# Fitting a minibinder to a charged and greasy N-acyltransferase surface

This site on an N-acyltransferase from an unclassified Caudoviricetes virus mixes two chemistries. Leucines and aromatic rings offer nonpolar surface, while arginines, lysines and asparagines lie around them, mostly in loops. A binder has to cover the greasy part without stranding the polar groups. Here a 74-residue minibinder approaches it with two helices and adjoining loops.

Target sequence: MTIYHGHQAHGKAVMSSIQSAFSPVTMQVISREENGELYGGVIYENYTGAGGSLLAHVAGFRKNWLNRDMLYIMFDYPFKQLGCRAVFLQVASNNEASLRFAKSLGFKEYVVLEDVFPDADMILLKMKREECRFLNVKPRTVFSRRTDDGKAESTEAARL

Starting binder: MSEFFKKILERFDLDADPEDEEQMEETKAMLRAIFSEKLPDVEVPEPKEGESNEEFLKRFMEFAEKYKKELEKQ

Predicted complex (target, then binder):
């Protein structure tokens, strides 16, 4: 089991799940692979700098994609490493499963943008740093870093 | 604690020591997130006001047992 940072093929898979393109210039990706399969990942974009915010996109391709380490890094990266005060998610108003999941992570509905999608509104959800319940979690597995489009090498535990 | 639930905690690398208050607050949040993803159409148990960690773990274990067949397919 490996968690990657910057794995371009994983980034493309996450963004394809929301019918969008992945750009390594403007987006970062944290993803989990197990048994040679991509289990899930998070894309981060629209980062406004330390003290600011970003937009995240979350995709689970397997029901077991979340664990202790994944929950740690997916929030440690924006809040602690990048210094964001808030993280945002976008969910279509007719996607109840995704809305319930986002709220289970601790996101709160912030604003509804009407008519963003052909048959639904966009719900923008927000989490403030002080509301995040995963920042004191300690990871137990080795994190891999990747800076190109290819396989990451496993290394000893390091911060991403 | 049932063998099924112990295997779930192991699979997701979760600690469930009811005497460790700080750890249990994190474990409760992680259980809610993980099971909300695994069972997207089901209301996942949340901690109740005044509920002890042991009471919550028992309730959550019973919930997980109720959905054992769905969870084992994953």
């Amino acid at each position: 089991m490996t968690i990657y940072h910057g794995h371009q093929a994983h980034g493309k898979a996450v963004m394809s799940s929301i019918q969008s393109a992945f750009s390594p210039v403007t987006m970062q990706v944290i993803s989990r692979e197990e048994n040679g399969e991509l289990y899930g990942g998070v894309i981060y974009e629209n980062y406004t700098g330390a003290g600011g915010s970003l937009l995240a996109h979350v995709a689970g391709f397997r029901k077991n994609w979340l664990n202790r380490d994944m929950l740690y890094i997916m929030f440690d990266y924006p809040f602690k490493q990048l210094g964001c005060r808030a993280v945002f998610l976008q969910v279509a108003s007719n996607n109840e499963a995704s809305l319930r999941f986002a709220k289970s992570l601790g996101f709160k509905e912030y604003v509804v943008l009407e008519d963003v999608f052909p048959d639904a509104d966009m719900i923008l959800l927000k989490m403030k740093r002080e509301e995040c319940r995963f920042l004191n979690v300690k990871p137990r597995t080795v994190f891999s870093r990747r800076t190109d489009d290819g396989k990451a090498e496993s290394t000893e535990a390091a911060r991403l | 604690m049932s063998e099924f639930f112990k295997k779930i905690l192991e699979r997701f690398d979760l600690d469930a020591d009811p005497e460790d208050e700080e750890q249990m607050e994190e474990t409760k949040a992680m259980l809610r997130a993980i099971f909300s993803e695994k069972l997207p159409d089901v209301e996942v148990p949340e901690p109740k006001e005044g509920e002890s960690n042991e009471e919550f773990l028992k309730r959550f274990m019973e919930f997980a047992e109720k959905y054992k067949k769905e969870l084992e397919k994953q």

All structures and outcomes here are computational predictions, untested by experiment. Each step makes replacements in the binder and is compared with the parent, the best design up to that point.

## 1. A29I

Binder Ala29, in the second helix, rests against target Arg133 and Phe134. Compared with the parent, A29I shows a large loss of predicted affinity. No reliable pose emerges. The branched side chain may be hard to accommodate in this background, but that is conjecture.

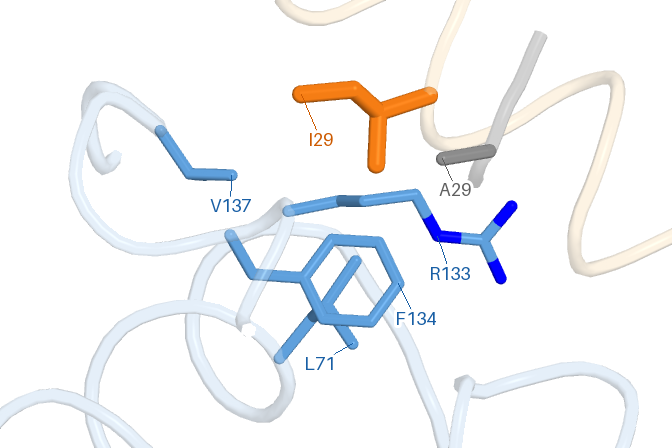
A29I beside target Leu71, Arg133, Phe134 and Val137, with the old side chain gray, the new one orange and target residues blue. Each close-up shows one of several predicted models, with close polar atoms joined by dashes; some don't hold up in repeat predictions, and the text doesn't count them.

## 2. M30L

Next along the helix, binder Met30 lies against target Arg68, Leu71 and Phe134. The M30L variant's predicted engagement fades sharply. Leucine is similarly nonpolar though less flexible, and with no dependable pose the cause stays open.

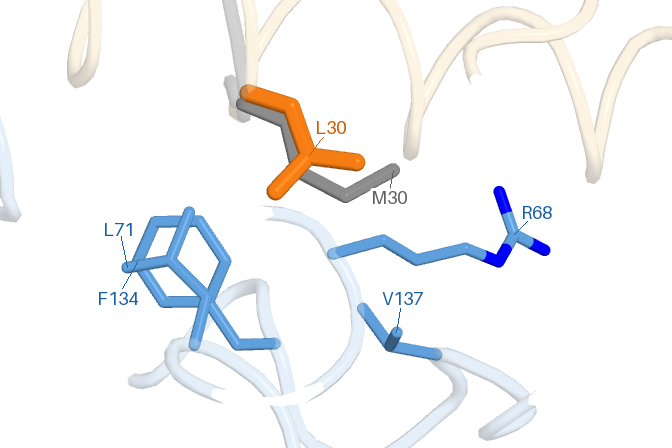
M30L with target Arg68, Leu71, Phe134 and Val137.

## 3. E37F

Binder Glu37, late in the second helix, contacts target Trp65 and Phe101, hydrogen-bonds to Trp65 and makes a backbone hydrogen bond with Lys63. The computed outcome for E37F is strongly negative for binding. The complex is too uncertain to interpret, although phenylalanine necessarily gives up glutamate's side-chain hydrogen bonding.

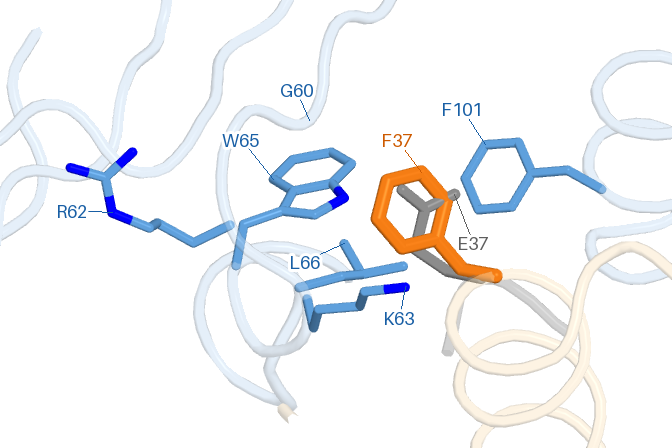
E37F with target Gly60, Lys63, Trp65 and Phe101.

## 4. F12H

Binder Phe12, in the first helix, leans on target Asn64 and Asn67 and shares a backbone hydrogen bond with Arg68. With F12H, the predicted grip tightens greatly, and this variant becomes the parent.

Histidine keeps those contacts and adds a hydrogen bond to the backbone of target Leu66. A ring that both packs and hydrogen-bonds probably suits this polar loop better than a hydrocarbon ring. The gain comes despite binder Asp13 losing its salt bridge to target Arg140.

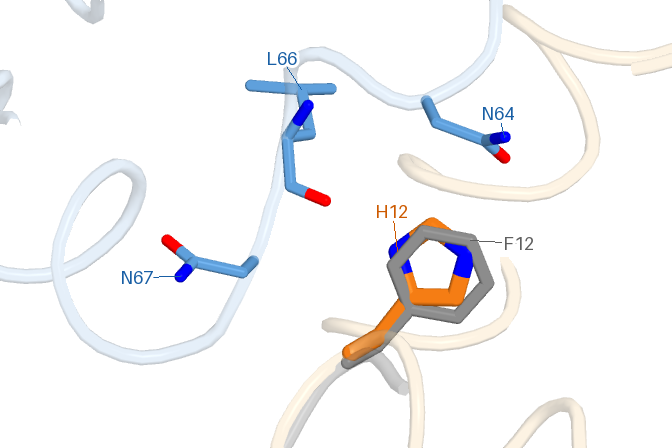
F12H with target Asn64, Leu66 and Asn67.

## 5. R11M, H12Y, R32P and P40A

Binder Arg11 pairs with target Glu34, touches Asn64 and sits near the target's Arg32, while binder His12 holds the Leu66 backbone. The binder's own Arg32, in the second helix, meets target Ser104 and bonds to the Lys103 backbone. Binder loop residue Pro40 has a backbone hydrogen bond with target Arg100.

Against the parent, the four replacements lower predicted affinity. Met11 finds no lasting partner, Tyr12 lacks the Leu66 bond, and Pro32 only grazes the target, though Ala40 keeps its backbone bond. Lost polar contacts or proline's strain on a helix could each contribute.

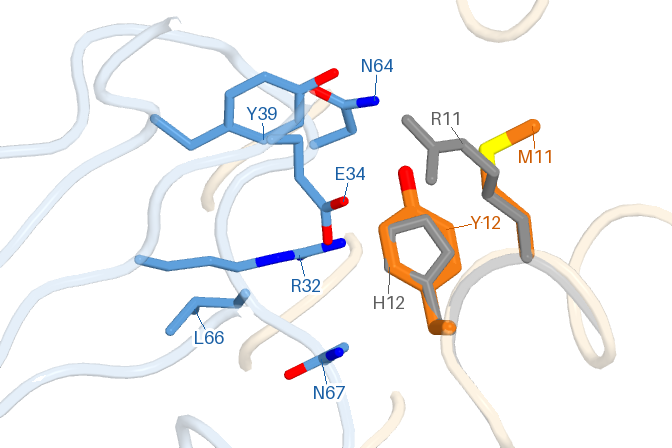
H12Y and R11M with target Arg32, Glu34, Asn64, Leu66 and Asn67.

## 6. D13G, M30Q, K38L and V42I

Binder loop residue Asp13 makes a backbone hydrogen bond with target Arg68, and binder Met30 sits among target Arg68, Leu71, Phe134 and Val137. Binder Lys38 hydrogen-bonds to target Asn64, while Val42 just reaches target Arg100. Predicted engagement falls steeply, leaving no credible pose. A polar glutamine in the greasy patch is one suspect among four.

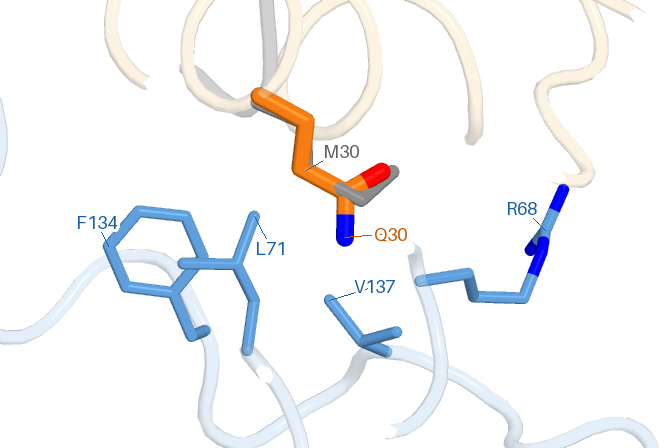
M30Q overlaid on the parent's pose, with target Arg68, Leu71, Phe134 and Val137.

## 7. D13E, L14M, E26R and D41E

Binder Asp13 bonds to target Arg68, which binder Leu14 only brushes. Binder Glu26, in the second helix, lies against target Asn136 and Val137, and binder Asp41 skims target Arg100. The computed result is strongly negative for binding, with no settled pose. Reversing Glu26's charge near the target's basic residues may be costly, but that replacement is not isolated.

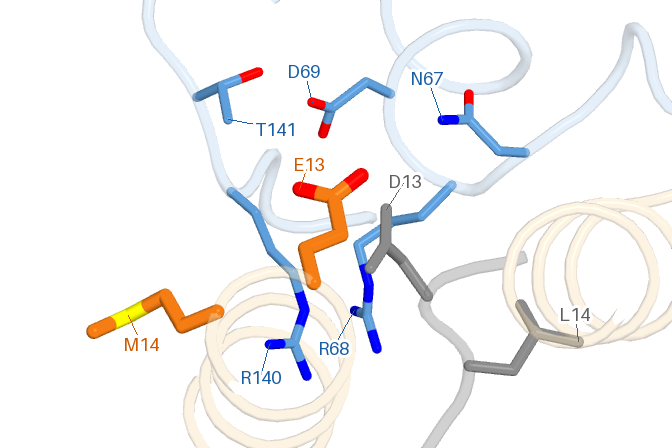
D13E and L14M overlaid on the parent's pose, with target Arg68, Asp69 and Arg140.

## 8. D13E, L14I, D15N and D41K

All four replacements fall in binder loops. Asp13, Leu14 and Asp41 start as in the previous step, and Asp15 forms salt bridges with target Arg68 and Arg140. The modelled grip loosens greatly, and no pose can be trusted. Removing two acids and adding a lysine near target arginines plausibly spoils the charge match.

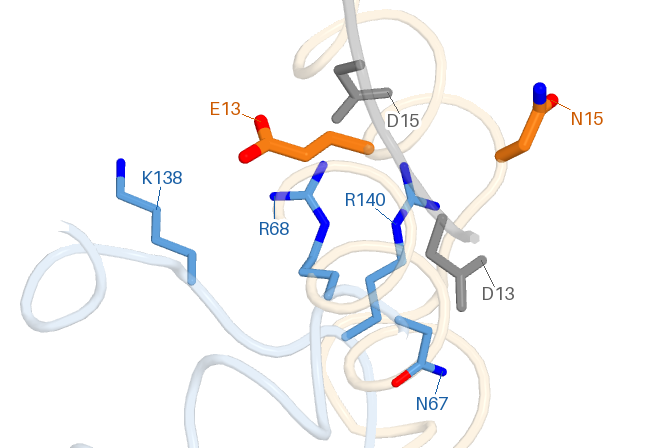
D13E and D15N overlaid on the parent's pose, with target Arg68, Lys138 and Arg140.

## 9. R32E

Binder Arg32 touches target Ser104 and hydrogen-bonds to the Lys103 backbone. Relative to the parent, R32E shows a large drop in predicted affinity and has no convincing pose. Arginine can donate a hydrogen bond to a backbone carbonyl and glutamate cannot, which may outweigh any attraction to the lysine.

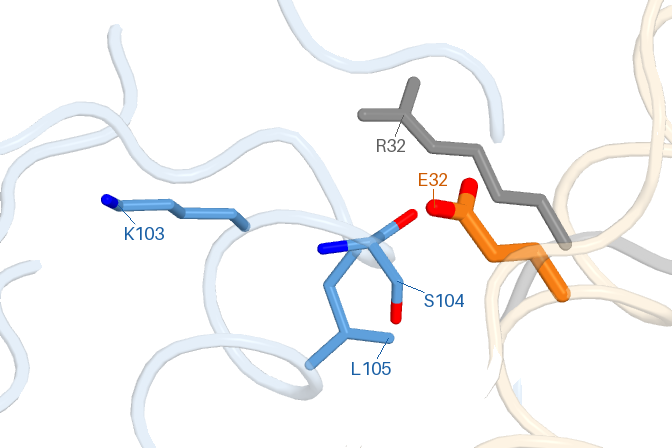
R32E overlaid on the parent's pose, with target Lys103, Ser104 and Leu105.

## 10. L14M, E26D, A29I and K38Q

Binder Leu14 grazes target Arg68, Glu26 contacts target Asn136 and Val137, Ala29 meets target Arg133 and Phe134, and Lys38 bonds to target Asn64. This variant's predicted engagement fades badly.

The binder adopts a different pose. Asp26 now pairs with target Arg140, Ile29 lies on target Arg68, and Met14 and Gln38 make only glancing contact. The new arrangement seems a poor substitute, and no single replacement can be blamed.

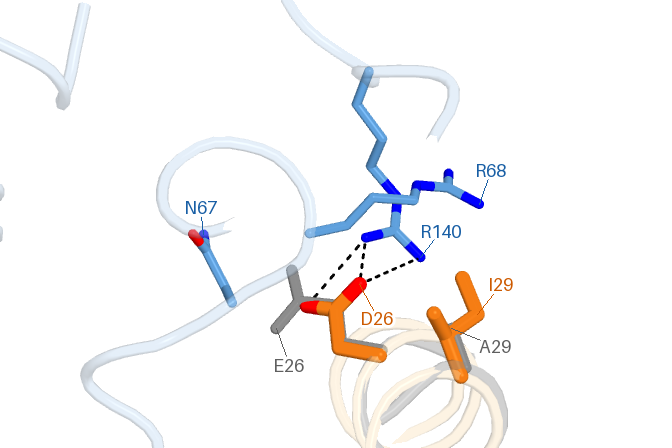
E26D and A29I with target Asn67, Arg68 and Arg140, the parent overlaid on the new pose.

## 11. H12Q

Binder His12 nestles against target Asn64 and Asn67 and bonds to the backbones of Leu66 and Arg68. The computed outcome for H12Q is heavily negative for binding. Glutamine hydrogen-bonds to Asn64 and keeps the Arg68 link, but loses the packing and the Leu66 bond. Polarity alone seems insufficient, so histidine's shape probably matters too.

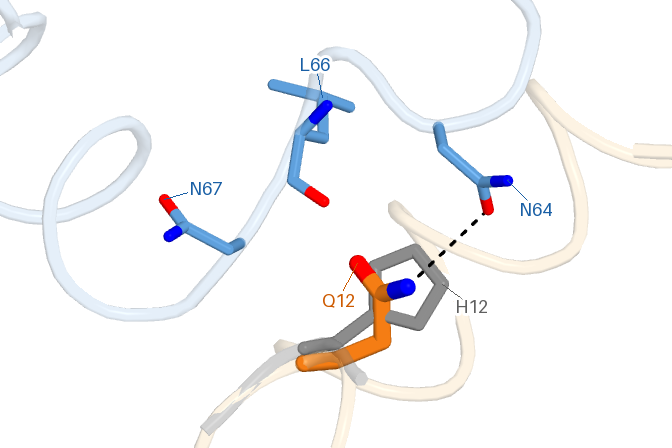
H12Q with target Asn64, Leu66 and Asn67.

## 12. S36T

Binder Ser36, in the second helix, touches target Phe101. With S36T, the predicted grip neither tightens nor loosens appreciably, and the parent stays. Threonine also reaches target Arg100 and Ser104, and binder Asp41 gains a salt bridge with Arg100, but binder Ile34 leaves target Leu66. These changes may cancel.

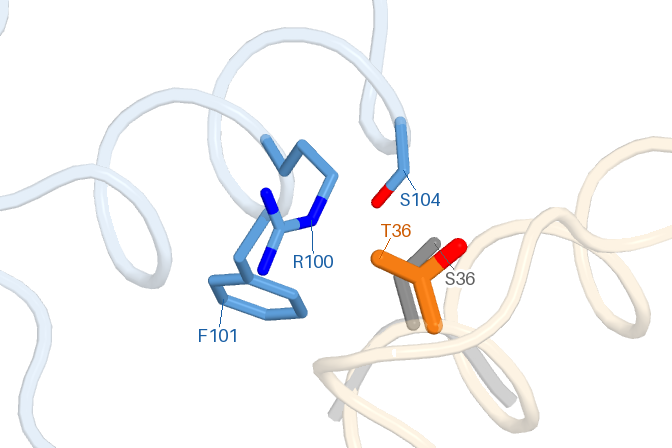
S36T with target Arg100, Phe101 and Ser104.

## 13. R11E

Binder Arg11, in the first helix, pairs with target Glu34 and contacts Asn64, close to the like charge of target Arg32. Compared with the parent, R11E loses much predicted affinity. Glutamate finds no stable partner, and binder His12 loses its Asn64 contact and Leu66 bond. Arginine may therefore help seat its neighbor.

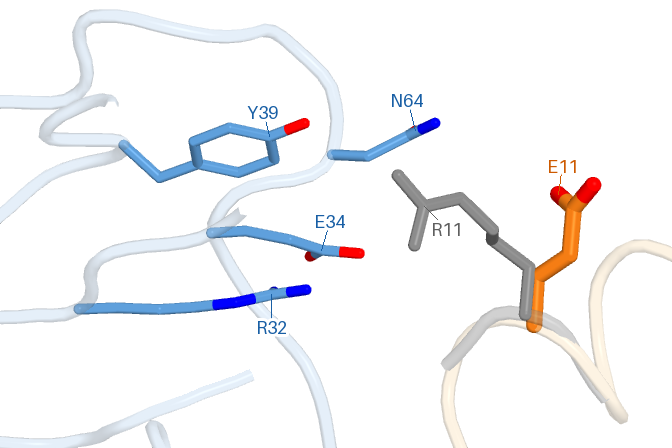
R11E with target Arg32, Glu34, Tyr39 and Asn64.

## 14. A29I, M30L, E37F and K38M

These replacements run along the binder's second helix. Ala29 and Met30 face the patch around target Phe134, Glu37 contacts target Lys63, Trp65 and Phe101, and Lys38 bonds to target Asn64. Predicted engagement intensifies, and this variant becomes the parent.

Ile29 and Leu30 keep their predecessors' partners. Phe37 settles among target Gly60, Lys63, Trp65 and Phe101, while Met38 lies on Lys63 and makes a backbone hydrogen bond with it. Binder Glu26 gains a salt bridge with target Arg68, and binder Arg11 loses its pairing with target Glu34.

A broader nonpolar face probably explains the gain, though no one replacement earns the credit. Three of them fare very poorly alone in the starting design, so their value may depend on His12, Met38 or one another.

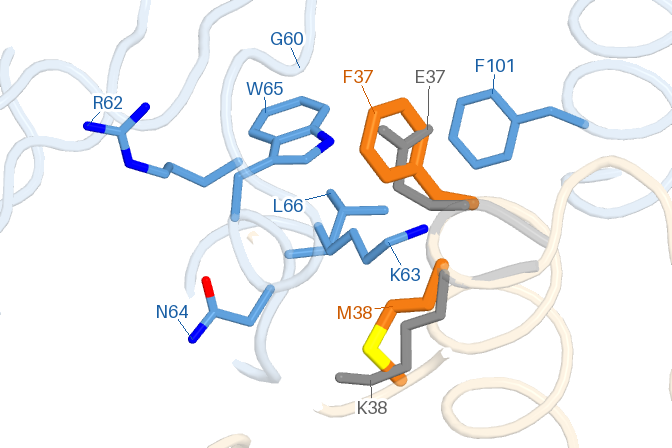
E37F and K38M with target Gly60, Lys63, Asn64, Trp65 and Phe101.

## 15. D13N, L14Q, D41K and L71F

In this parent, binder Asp13 contacts target Arg68 and pairs with Arg140, Leu14 brushes target Arg68, and Asp41 pairs with target Arg100. The binder's Leu71, in its third helix, has no persistent target contact. The computed outcome is strongly negative for binding, without a reliable pose. Forfeiting two salt bridges is a plausible but unproven cause.

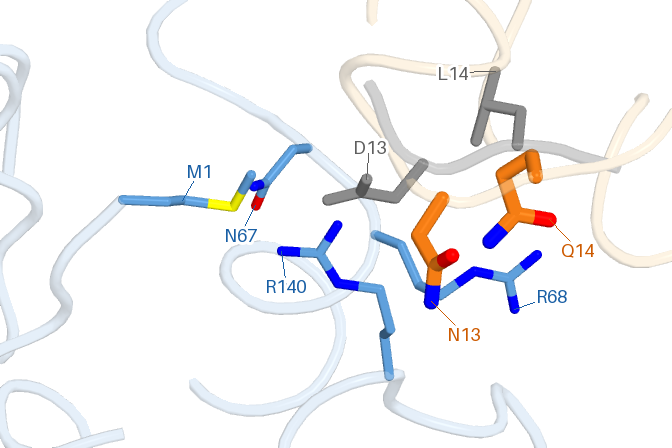
D13N and L14Q overlaid on the parent's pose, with target Asn67, Arg68 and Arg140.

## 16. H12E, A33G, I34A and F37M

Binder His12 holds the target loop around Leu66. In the second helix, Ala33 touches target Leu71 and Phe134, Ile34 touches target Leu66 and Leu71, and Phe37 lies against target Trp65 and Phe101. The predicted grip loosens drastically, and no clear pose remains. Removing both rings and trimming two side chains probably strips away too much packing.

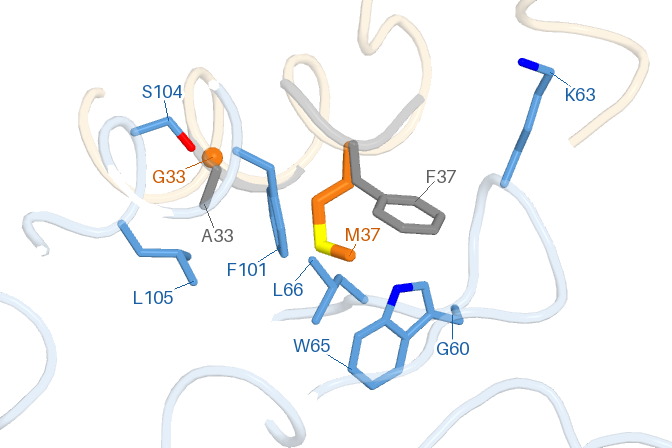
F37M and A33G overlaid on the parent's pose, with target Trp65, Leu66, Phe101 and Leu105.

## 17. D13G

Binder Asp13 lies against target Arg68 and Arg140, with a backbone hydrogen bond to the first and a salt bridge to the second. Against the parent, D13G shows a loss of predicted affinity. Only the backbone bond survives, suggesting that the acidic side chain contributes in this background. Glycine may also loosen the loop.

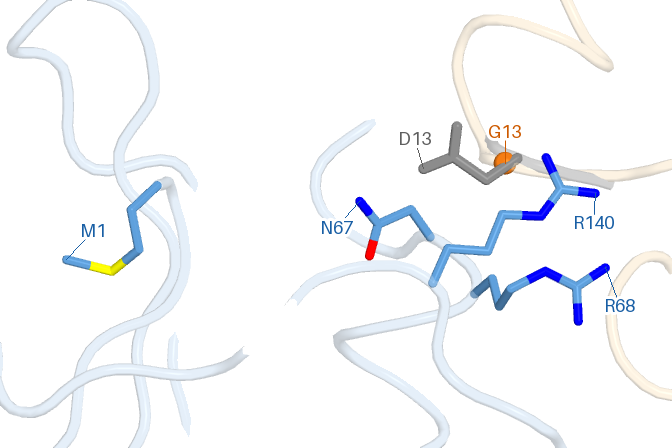
D13G with target Asn67, Arg68 and Arg140.

## The resulting design

The best design comes from step 14 and carries F12H, A29I, M30L, E37F and K38M. It is predicted to bind far better than the start, with a confidently modelled interface.

Final binder: MSEFFKKILERHDLDADPEDEEQMEETKILLRAIFSFMLPDVEVPEPKEGESNEEFLKRFMEFAEKYKKELEKQ

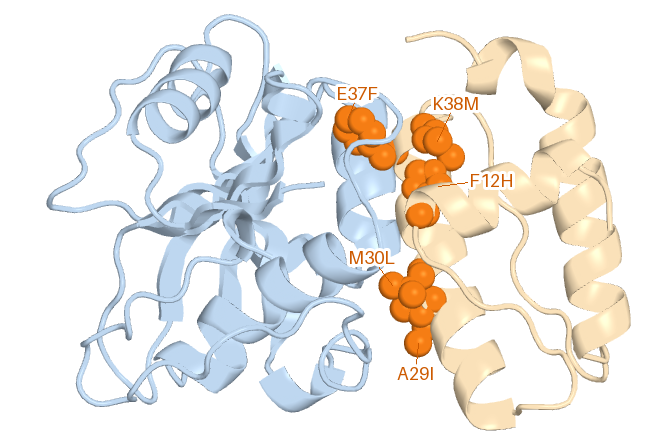
The final complex, with the target pale blue, the binder pale orange and side chains that differ from the start as orange spheres.

## What this target wants

The predictions favor histidine at binder position 12, where it packs against target Asn64 and Asn67 and hydrogen-bonds to the Leu66 backbone. Phenylalanine and glutamine both do much worse there.

They also favor a nonpolar face on the second helix. Binder Ile29, Leu30, Ala33 and Ile34 cover the patch around target Leu66, Leu71 and Phe134, while Phe37 meets target Trp65 and Phe101 and Met38 meets target Lys63. The evidence supports this face as a set, rather than piece by piece.

Around it, the modelled interface sets binder acids against target bases: Asp13 with Arg140, Asp15 and Glu26 with Arg68, Glu22 with Lys138, and Asp41 with Arg100. Only Asp13 is tested alone. The predictions argue against removing these acids or shrinking the nonpolar face, and also against adding negative charge indiscriminately, since binder positions 11 and 32 both strongly prefer arginine to glutamate.